Substitutions in a nanobody against a trigger factor C-terminal domain-containing protein

Target, trigger factor C-terminal domain-containing protein: MNDNQHTQVNIQATMITKAQLSSVGINLPDDQAQALIQHVEDTVNERISEEIVDSLDDAQLAELVALQGDDVPAEQVEAWIRERVPEYDEIIEDNVTIVLGELVENSEAIQQQ

Starting nanobody, numbered sequentially along the chain: QVQLVESGGGLVQAGGSLRLSCAASGSISLATPMGWYRQAPGKQRELVAAIIGSGFTTYGDFVKGRFTISRGNAKNTVYLQMNSLSVEDTAVYYCAALLFRALGGNQEYWGQGTQVTVSS

A model of the two together, with the target as the first chain:
Amino acid sequence: MNDNQHTQVNIQATMITKAQLSSVGINLPDDQAQALIQHVEDTVNERISEEIVDSLDDAQLAELVALQGDDVPAEQVEAWIRERVPEYDEIIEDNVTIVLGELVENSEAIQQQ
Amino acid sequence: QVQLVESGGGLVQAGGSLRLSCAASGSISLATPMGWYRQAPGKQRELVAAIIGSGFTTYGDFVKGRFTISRGNAKNTVYLQMNSLSVEDTAVYYCAALLFRALGGNQEYWGQGTQVTVSS
């Protein structure tokens, strides 16, 4: 197994962390940070879902519905998507970048209050 | 966070019809698949119908043209029209929104279920 490459590429996209918020200059108490992380993850996930659905044809959409209804592990659903949407990891990284960029912009606006 | 509430279940005679409704209390993207599942006592949960995006629909094999799923426009509501019901359709019917989440783990939203009972 090629752990270094897989760990480096996209494991970080499985959740947003306080360290990622700090890296863009956002430092908050734990409860506020958790609420913000939840908002970021929800926003990014919605954007990602829209791009994934747009990338799949009708037959693939039917397979995805059937797969989720069979109680399969989330990792198996993710692997299924990676096989059919080659840009999957790029979609995640791009949308995380977009949403975090919007937070930096909003943080500056909040400071002016 | 989305809450799904089913309605329209009840007791109906074989050959009859029911219309189930599922209303989402939160905002759901049209790209999120929404659907109906059912579970009879002692059986596995099974897909009844799902609707995705621009109106793509899919149905469980047992439906055989008897049921139709549709989506209300601005209300984030899905409907299941059930015709030609038989005793074998007796089950709890659940509405679901099958949101794939790349960040923070997958999230599926399920309603509490509505009982459909078909008498002979």
């Amino acid at each position: 197994m090629n752990d270094n490459q897989h760990t480096q590429v996209n494991i970080q996209a499985t959740m947003i962390t306080k360290a990622q918020l700090s890296s863009v200059g956002i430092n908050l108490p734990d409860d506020q940070a958790q609420a913000l992380i939840q908002h970021v993850e929800d926003t990014v996930n919605e954007r990602i879902s829209e791009e994934i659905v747009d990338s799949l044809d009708d037959a693939q959409l039917a397979e995805l519905v059937a797969l989720q209804g069979d109680d399969v592990p989330a990792e198996q659903v993710e692997a299924w998507i990676r096989e059919r949407v080659p840009e999957y990891d790029e979609i995640i990284e791009d949308n995380v970048t977009i949403v975090l960029g919007e937070l930096v912009e909003n943080s500056e606006a909040i400071q002016q209050q | 966070q989305v809450q799904l509430v089913e309605s329209g279940g009840g007791l109906v005679q074989a050959g009859g019809s029911l219309r189930l409704s599922c209303a989402a209390s939160g905002s759901i993207s049209l790209a999120t698949p929404m659907g109906w599942y059912r579970q009879a006592p002692g059986k596995q949960r099974e897909l009844v119908a799902a609707i995705i995006g621009s109106g793509f629909t899919t149905y469980g094999d047992f439906v055989k043209g008897r049921f139709t799923i549709s989506r209300g426009n601005a209300k984030n509501t899905v409907y299941l029209q059930m015709n030609s019901l038989s005793v074998e359709d007796t089950a709890v019917y659940y509405c679901a929104a099958l949101l794939f989440r790349a960040l923070g783990g997958n999230q599926e939203y399920w309603g509490q279920g509505t009982q459909v009972t078909v008498s002979s």

All structures and binding effects here are computed predictions, not measurements.

Q: Up, down, or flat: predicted binding after Leu103His in the nanobody's CDR3?

A: Flat. Leu103 rests against target Thr14, Ile16, Glu41 and Val44, and its backbone hydrogen-bonds to target Asn45. Histidine trades all of this for contact with target Met15, so the contacts do not explain the unchanged result. The starting sequence remains the working design, on which the next round builds.

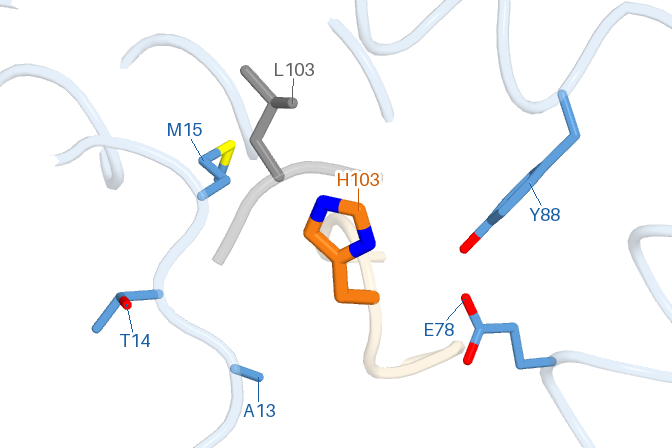
Leu103His near target Thr14 and Met15, with the old binder laid onto the new pose (old side chain gray, new orange, target residues blue). Here and below, any dashes link polar atoms that lie close in one sampled model; the text goes by what most predictions agree on, which may be fewer bonds.

Q: If we swap in Phe56Arg in CDR2, is the binder predicted to hold the target any differently?

A: Not really. The phenylalanine ring lies against target Asp58, Leu61 and Ala62. Arginine still touches Leu61, forms a salt bridge with Asp58 and hydrogen-bonds to the backbone of target Val53 and Leu56. Polar bonds apparently make up for the missing ring. Phe56 stays.

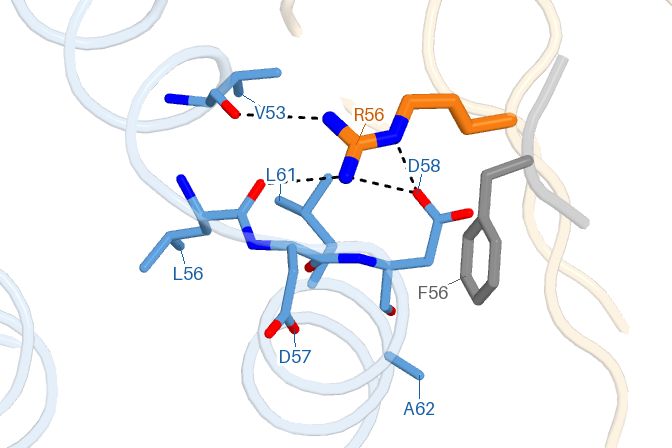
Phe56Arg with target Val53, Leu56, Asp58 and Leu61.

Q: Is Ala102Trp in CDR3 expected to enhance or reduce affinity?

A: It is expected to reduce it. Ala102 tucks against target Ile48 and Ile92 while its backbone hydrogen-bonds to target Asn45. With tryptophan, the binder cannot be placed reliably, probably because the double ring is too large for this hydrophobic spot. We keep alanine.

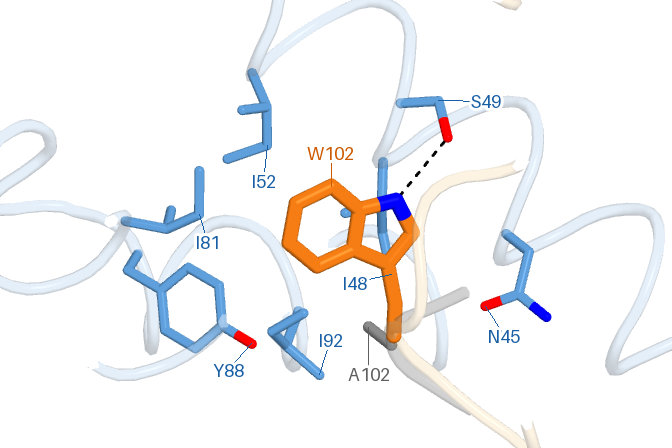
Ala102Trp with target Asn45, Ile48, Tyr88 and Ile92.

Q: Up, down, or flat: modelled binding after Ser29Tyr, Ile52Tyr and Gly104Lys, one in each CDR?

A: Far down, and we keep none. In the working design, Ser29 hydrogen-bonds to target Glu50, binder Ile52 touches target Leu61 and Val65, and Gly104 pairs backbone to backbone with target Thr14. Each replacement is larger and could crowd its site, but the variant's binding mode is too uncertain to say which does.

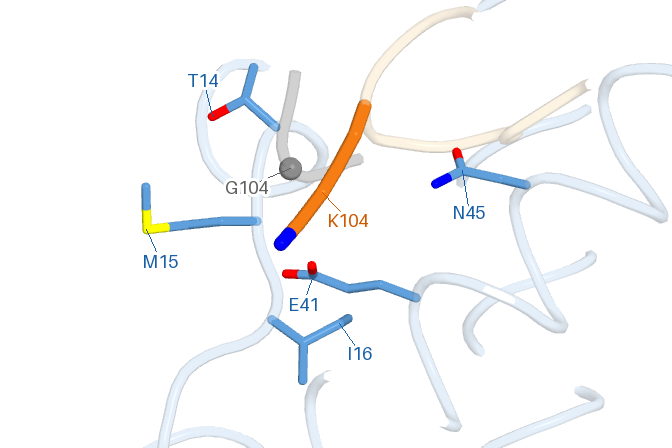
Gly104Lys overlaid on the earlier pose, near target Thr14, Met15 and Ile16.

Q: If we swap in Leu98Gly, Arg101Tyr and Gln107Phe, all in CDR3, does the predicted hold change?

A: Yes, it weakens greatly, and no dependable complex emerges. Tyrosine cannot reproduce the salt bridge from Arg101 to target Asp42. Leu98 only grazes target Val65 and Gln68, though glycine there may loosen the loop, and Gln107 has no lasting contact. These effects cannot be separated, and the working design stands.

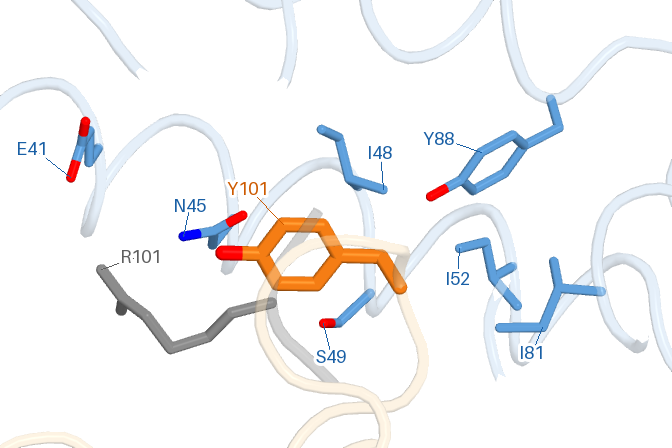
Arg101Tyr overlaid on the earlier pose, near target Glu41, Asn45 and Ile48.

Q: Is Thr32Ser in CDR1 expected to enhance or reduce affinity?

A: It is expected to do neither. Neither residue touches the target consistently, so removing a methyl group here plausibly leaves the interface alone. Thr32 stays.

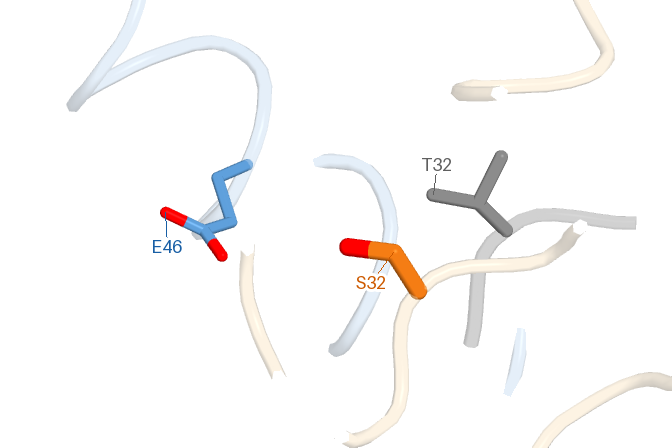
Thr32Ser with target Glu46.

Q: Up, down, or flat: computed binding after Leu98Gly, Ala102Lys and Leu103Asp in CDR3?

A: Sharply down, with no trustworthy bound structure. Ala102 and Leu103 face largely hydrophobic target residues, including Ile16, Val44, Ile48 and Ile92. Burying charges there would mean stripping away their water, a likely cost, although Leu98Gly may also contribute. We discard the set.

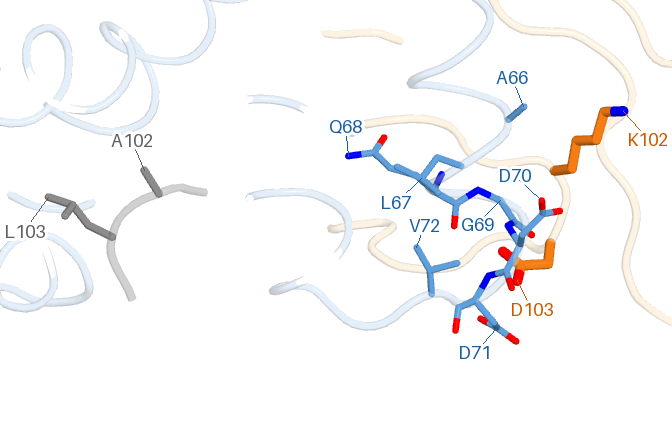
Leu103Asp and Ala102Lys overlaid on the earlier pose, with target Ala66 through Val72.

Q: With Phe100Arg, Arg101Lys and Glu108Gly in CDR3, is the binder predicted to hold on any differently?

A: Yes, its predicted hold is far weaker and its placement uncertain. Phe100 nestles among target Ile52, Val77, Glu78, Ile81 and Tyr88, a mostly hydrophobic pocket that probably suits arginine poorly. Lys101 preserves the positive charge that meets target Asp42, and Glu108 only brushes target Gln68. Suspicion falls on position 100, without proof. Nothing carries forward.

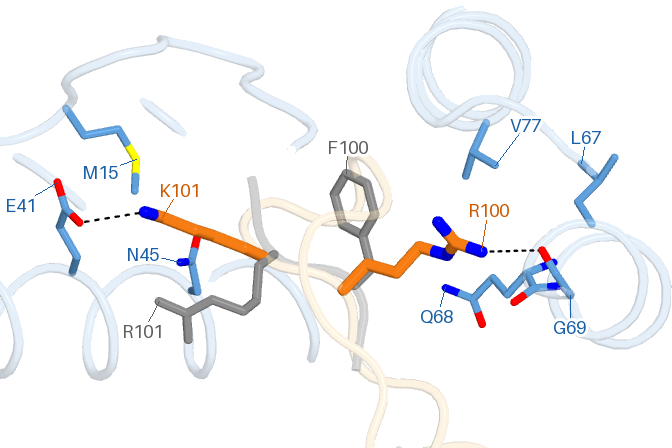
Phe100Arg and Arg101Lys with target Glu41, Asn45, Gln68 and Val77.

Q: Is Ala102Ile expected to be affinity-enhancing or affinity-reducing?

A: It is expected to be neither. Isoleucine preserves the backbone bond to target Asn45 and the contact with target Ile92. It exchanges target Ile48 for Tyr88, which binder Phe100 stops touching. The site seems to have room for a branched aliphatic side chain, though not for tryptophan. Ala102 stays.

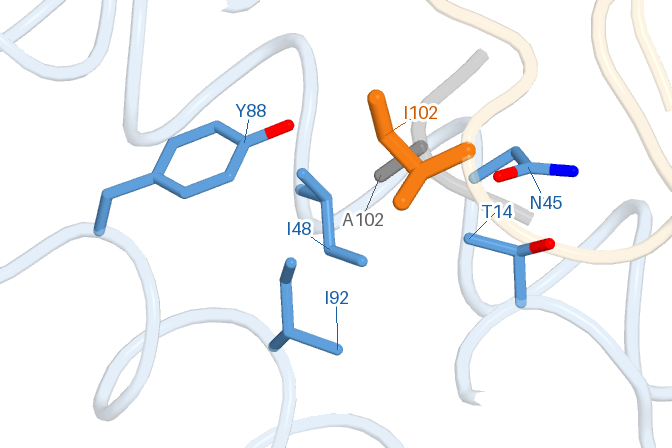
Ala102Ile with target Asn45, Ile48, Tyr88 and Ile92.

Q: Up, down, or flat: predicted binding after Ile52Arg and Phe56Asp in CDR2, with Gly105Ala in CDR3?

A: Flat, although the binder shifts. Its position 52 leaves target Leu61 and Val65, and the arginine forms a salt bridge with target Asp58 and hydrogen-bonds to the backbone of target Val53 and Leu56, as Arg56 does in the Phe56Arg variant. Asp56 and Ala105 make no stable contact. The new polar bonds may offset the lost packing, and the working design is unchanged.

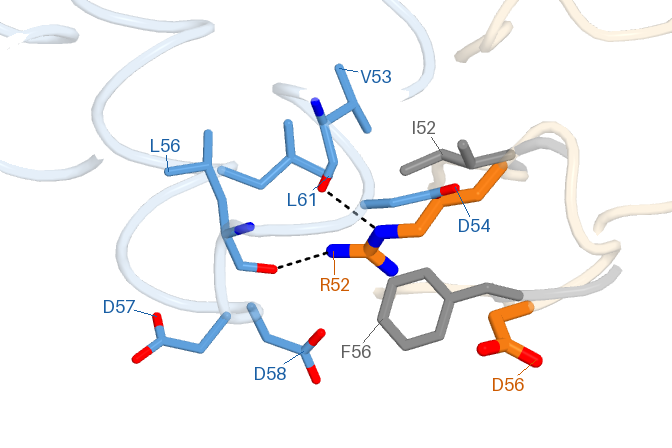
Ile52Arg and Phe56Asp near target Val53, Leu56 and Asp58, with the old binder laid onto the new pose.

Q: If we swap in Ala50Trp in CDR2, with Phe100Asn and Ala102Ile, does the modelled hold change?

A: Yes, it falls steeply, leaving no reliable structure to inspect. Ala102Ile is neutral alone, which points toward the other two. Tryptophan may not fit where Ala50 meets target Val65, and a small, polar asparagine is an unlikely filler for the pocket that holds binder Phe100. We keep none.

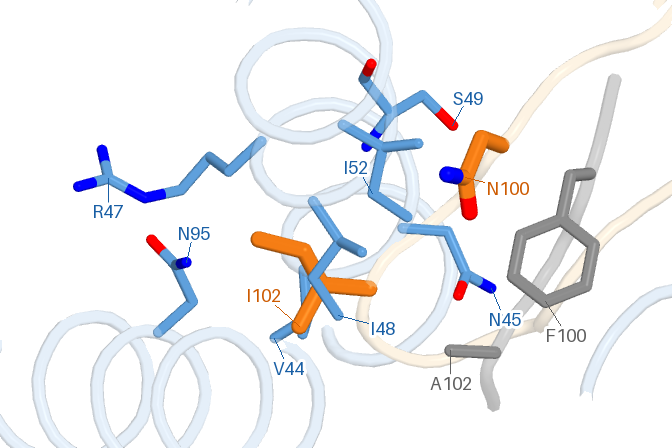
Phe100Asn and Ala102Ile overlaid on the earlier pose, near target Asn45, Ile48, Ser49 and Ile52.

Q: Is Phe56Tyr expected to enhance or reduce affinity?

A: No real change is expected. Tyrosine stays against target Asp58 but lets go of Leu61 and Ala62. Meanwhile binder Ser54 gains a hydrogen bond to target Asp58, Leu98 settles against target Val65, and Ala31 leaves target Glu50. Gains and losses seem to cancel, so Phe56 remains.

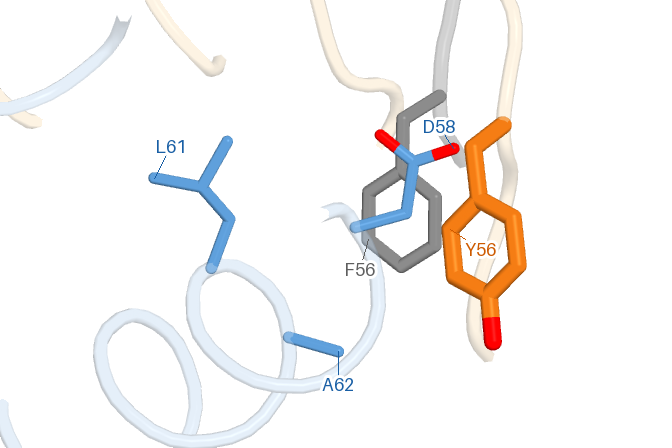
Phe56Tyr with target Asp58, Leu61 and Ala62.

Q: Up, down, or flat: predicted binding after Pro33Ile in CDR1?

A: Up, by a large margin. Proline hardly reaches target Val65, whereas isoleucine sits against target Leu64, Val65 and Gln68. The likely reason is that its branched hydrocarbon covers a hydrophobic patch near the end of a target helix, although freeing the backbone from the proline ring could also help. Pro33Ile joins the working design.

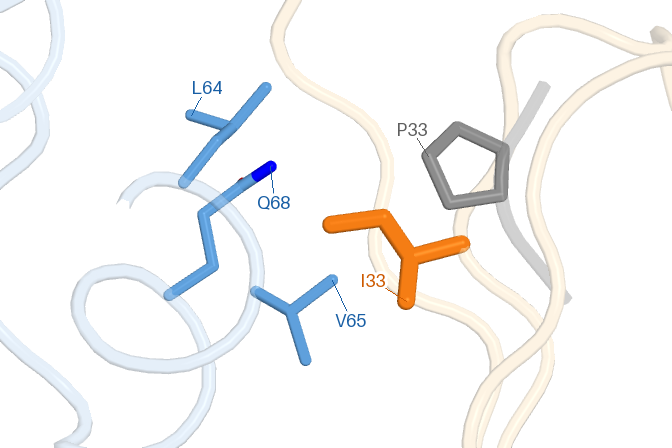
Pro33Ile with target Leu64, Val65 and Gln68.

Q: If we now swap in Ile33Leu, is the binder predicted to hold on any differently?

A: No, about the same as before. Leucine keeps target Val65 and Gln68 but loses Leu64. Binder Leu47 also parts from target Val65, and binder Ile52 from target Leu61. A hydrophobic side chain of this size seems to matter more than its exact branching. Ile33 stays.

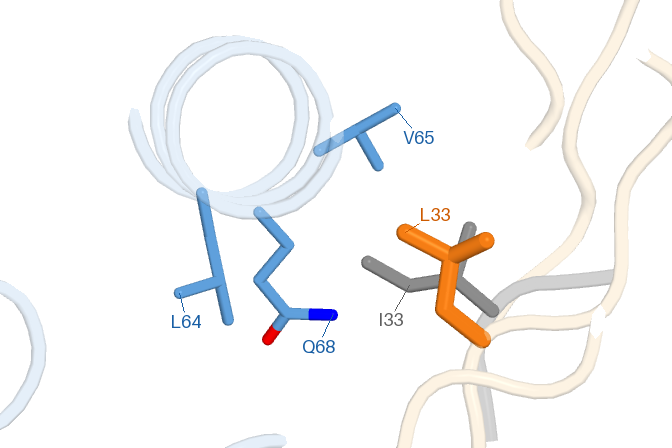
Ile33Leu with target Leu64, Val65 and Gln68.

Q: Are Phe56Ile, Leu103Asn and Glu108Gln together expected to enhance or reduce affinity?

A: They are expected to reduce it greatly. Ile56 retains target Asp58 and Leu61, and Gln108 removes a negative charge near target Asp71, but Asn103 gives up the whole leucine site and merely skims target Gln12. The binder shifts, with Ile33 losing target Gln68 and Phe100 losing target Val77 and Glu78. Since His103 sheds similar contacts harmlessly, we cannot simply blame position 103. We drop all three.

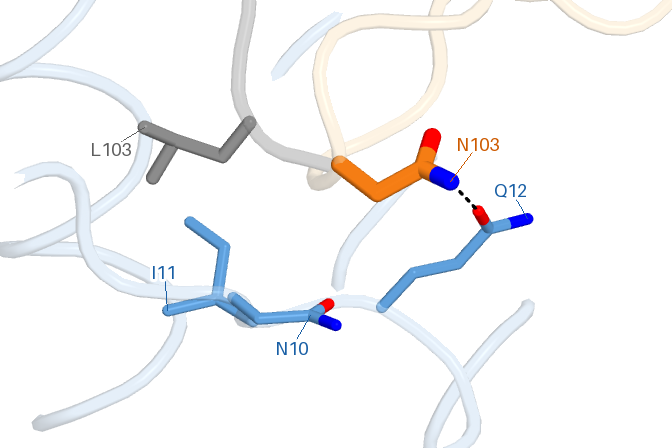
Leu103Asn near target Asn10, Ile11 and Gln12, with the old binder laid onto the new pose.

Q: Up, down, or flat: computed binding after Ala31Ser, Ser54Asp and Leu98Phe, one in each CDR?

A: Up. Like alanine, Ser31 lies against target Ser49 and Glu50, and it adds a hydrogen bond to Ser49. Phe98 keeps leucine's contact with target Gln68 and extends to Gly69, while position 54 has no steady partner before or after. Binder Tyr37 loses target Gly69, Asn106 loses target Ala74, and Phe100 loses its backbone bond to target Ser49. The hydroxyl and the broader ring are both plausible contributors, but neither is tested alone. All three substitutions enter the working design.

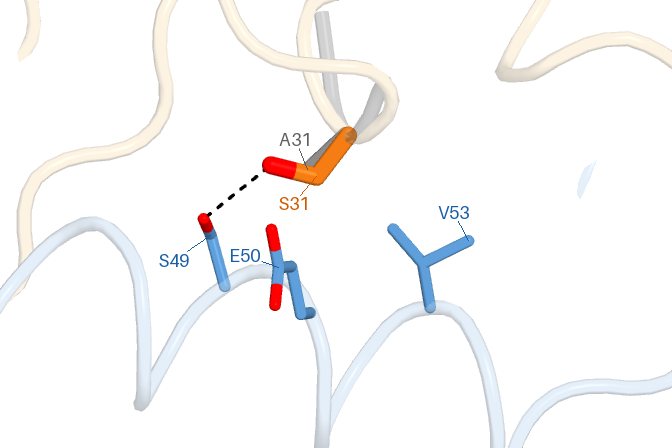
Ala31Ser with target Ser49, Glu50 and Val53.

Q: If we swap in Ser31Ala, Phe98Leu and Phe100Ile, does the predicted hold change?

A: Yes, it becomes much weaker. The two reversions remove the hydrogen bond to target Ser49 and the contact with target Gly69. Where Phe100 fills the space among target Ile52, Val77, Ile81 and Tyr88, isoleucine makes only glancing contacts. The drop looks larger than the previous round's gain, suggesting that this ring matters too. The working design stands.

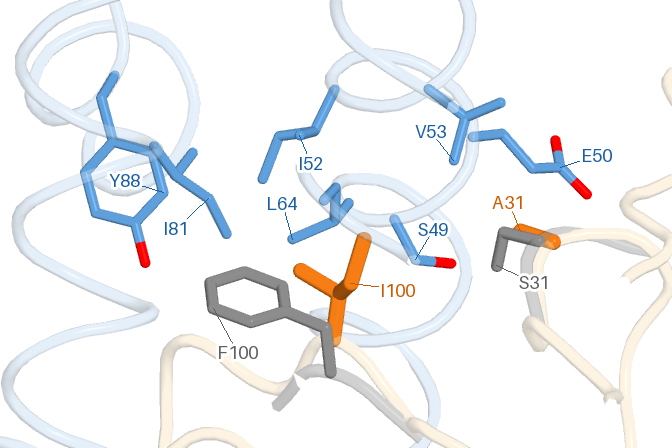
Phe100Ile and Ser31Ala with target Ser49, Glu50, Ile52, Ile81 and Tyr88.

Q: Are Ala50Trp and Thr58Val in CDR2, with Phe100Met, expected to enhance or reduce affinity?

A: A large reduction is expected, and the complex cannot be modelled with confidence. Binder Ala50 and Thr58 both touch target Val65, where valine is close to threonine in size but tryptophan adds considerable bulk. Flexible methionine may also fill the pocket less well than a flat ring. The cause stays unresolved, and we keep none.

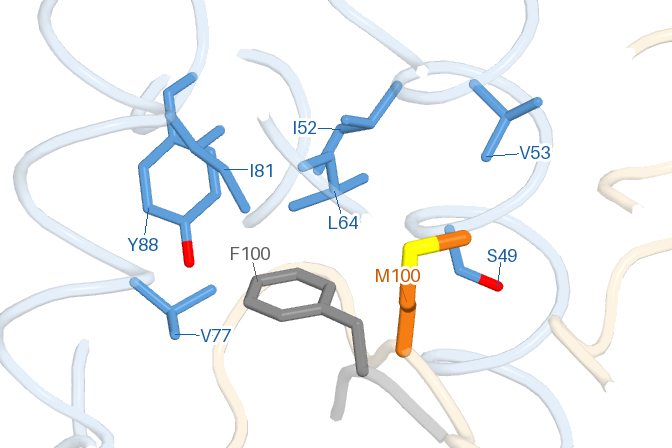
Phe100Met overlaid on the earlier pose, near target Ile52, Val77, Ile81 and Tyr88.

Q: Up, down, or flat: modelled binding after Ile33Val, Phe98Ile and Phe100Ile?

A: Far down. Val33 reaches only target Val65, and Ile98 only target Gln68. Ile100 regains the backbone bond to target Ser49 but touches target Leu64 in place of the pocket residues, and binder Ser31 loses its hydrogen bond. Every replacement is hydrophobic yet smaller, which suggests that size and shape count as well. The variant is set aside.

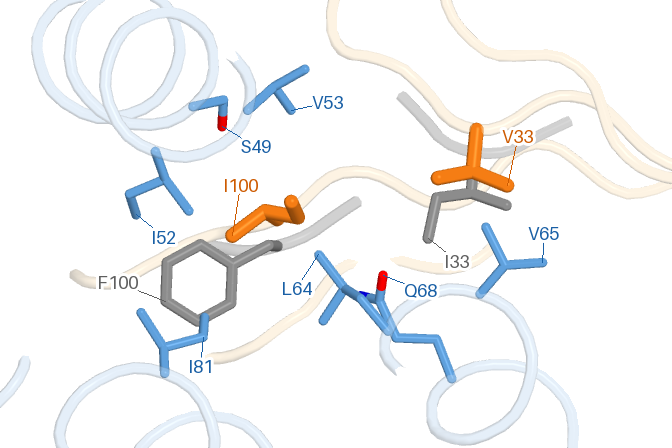
Phe100Ile and Ile33Val with target Ser49, Leu64, Val65 and Gln68.

The best design of the series carries Ala31Ser, Pro33Ile, Ser54Asp and Leu98Phe. It has a confidently modelled interface and is predicted to bind far better than the start.

Its sequence: QVQLVESGGGLVQAGGSLRLSCAASGSISLSTIMGWYRQAPGKQRELVAAIIGDGFTTYGDFVKGRFTISRGNAKNTVYLQMNSLSVEDTAVYYCAAFLFRALGGNQEYWGQGTQVTVSS

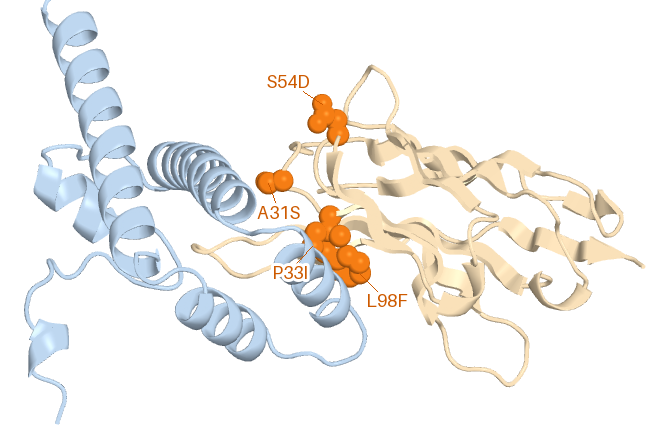
The whole final complex, with the target pale blue, the binder pale orange and side chains that differ from the start as orange spheres.

So what does this target want from a binder? The predictions favor hydrophobic cover around target Leu64 and Val65. Isoleucine at binder position 33 gives the clearest gain, leucine serves about equally, and binder Leu47, Ala50, Ile52 and Thr58 surround the same Val65. They also favor phenylalanine at position 100, among target Ile52, Val77, Ile81 and Tyr88. Every variant that replaces it fares far worse, though always with other substitutions present.

Further along CDR3, the favored design pairs Arg101 with target Asp42 and uses the backbone of residues 102 to 104 to hydrogen-bond with target Asn45 and Thr14. Its framework Arg45 forms a salt bridge with target Asp70. Ser31 beside target Ser49 and Phe98 against target Gln68 and Gly69 are favored as a set with Asp54. There is latitude at position 56 for phenylalanine, tyrosine or arginine, at 102 for alanine or isoleucine, and at 103 for leucine or histidine.

The predictions argue against proline at 33 and tryptophan at 102. On the weaker evidence of combined substitutions, they also discourage losing the ring at 100, placing charges at 102 to 104, and using tryptophan at 50 or glycine at 98.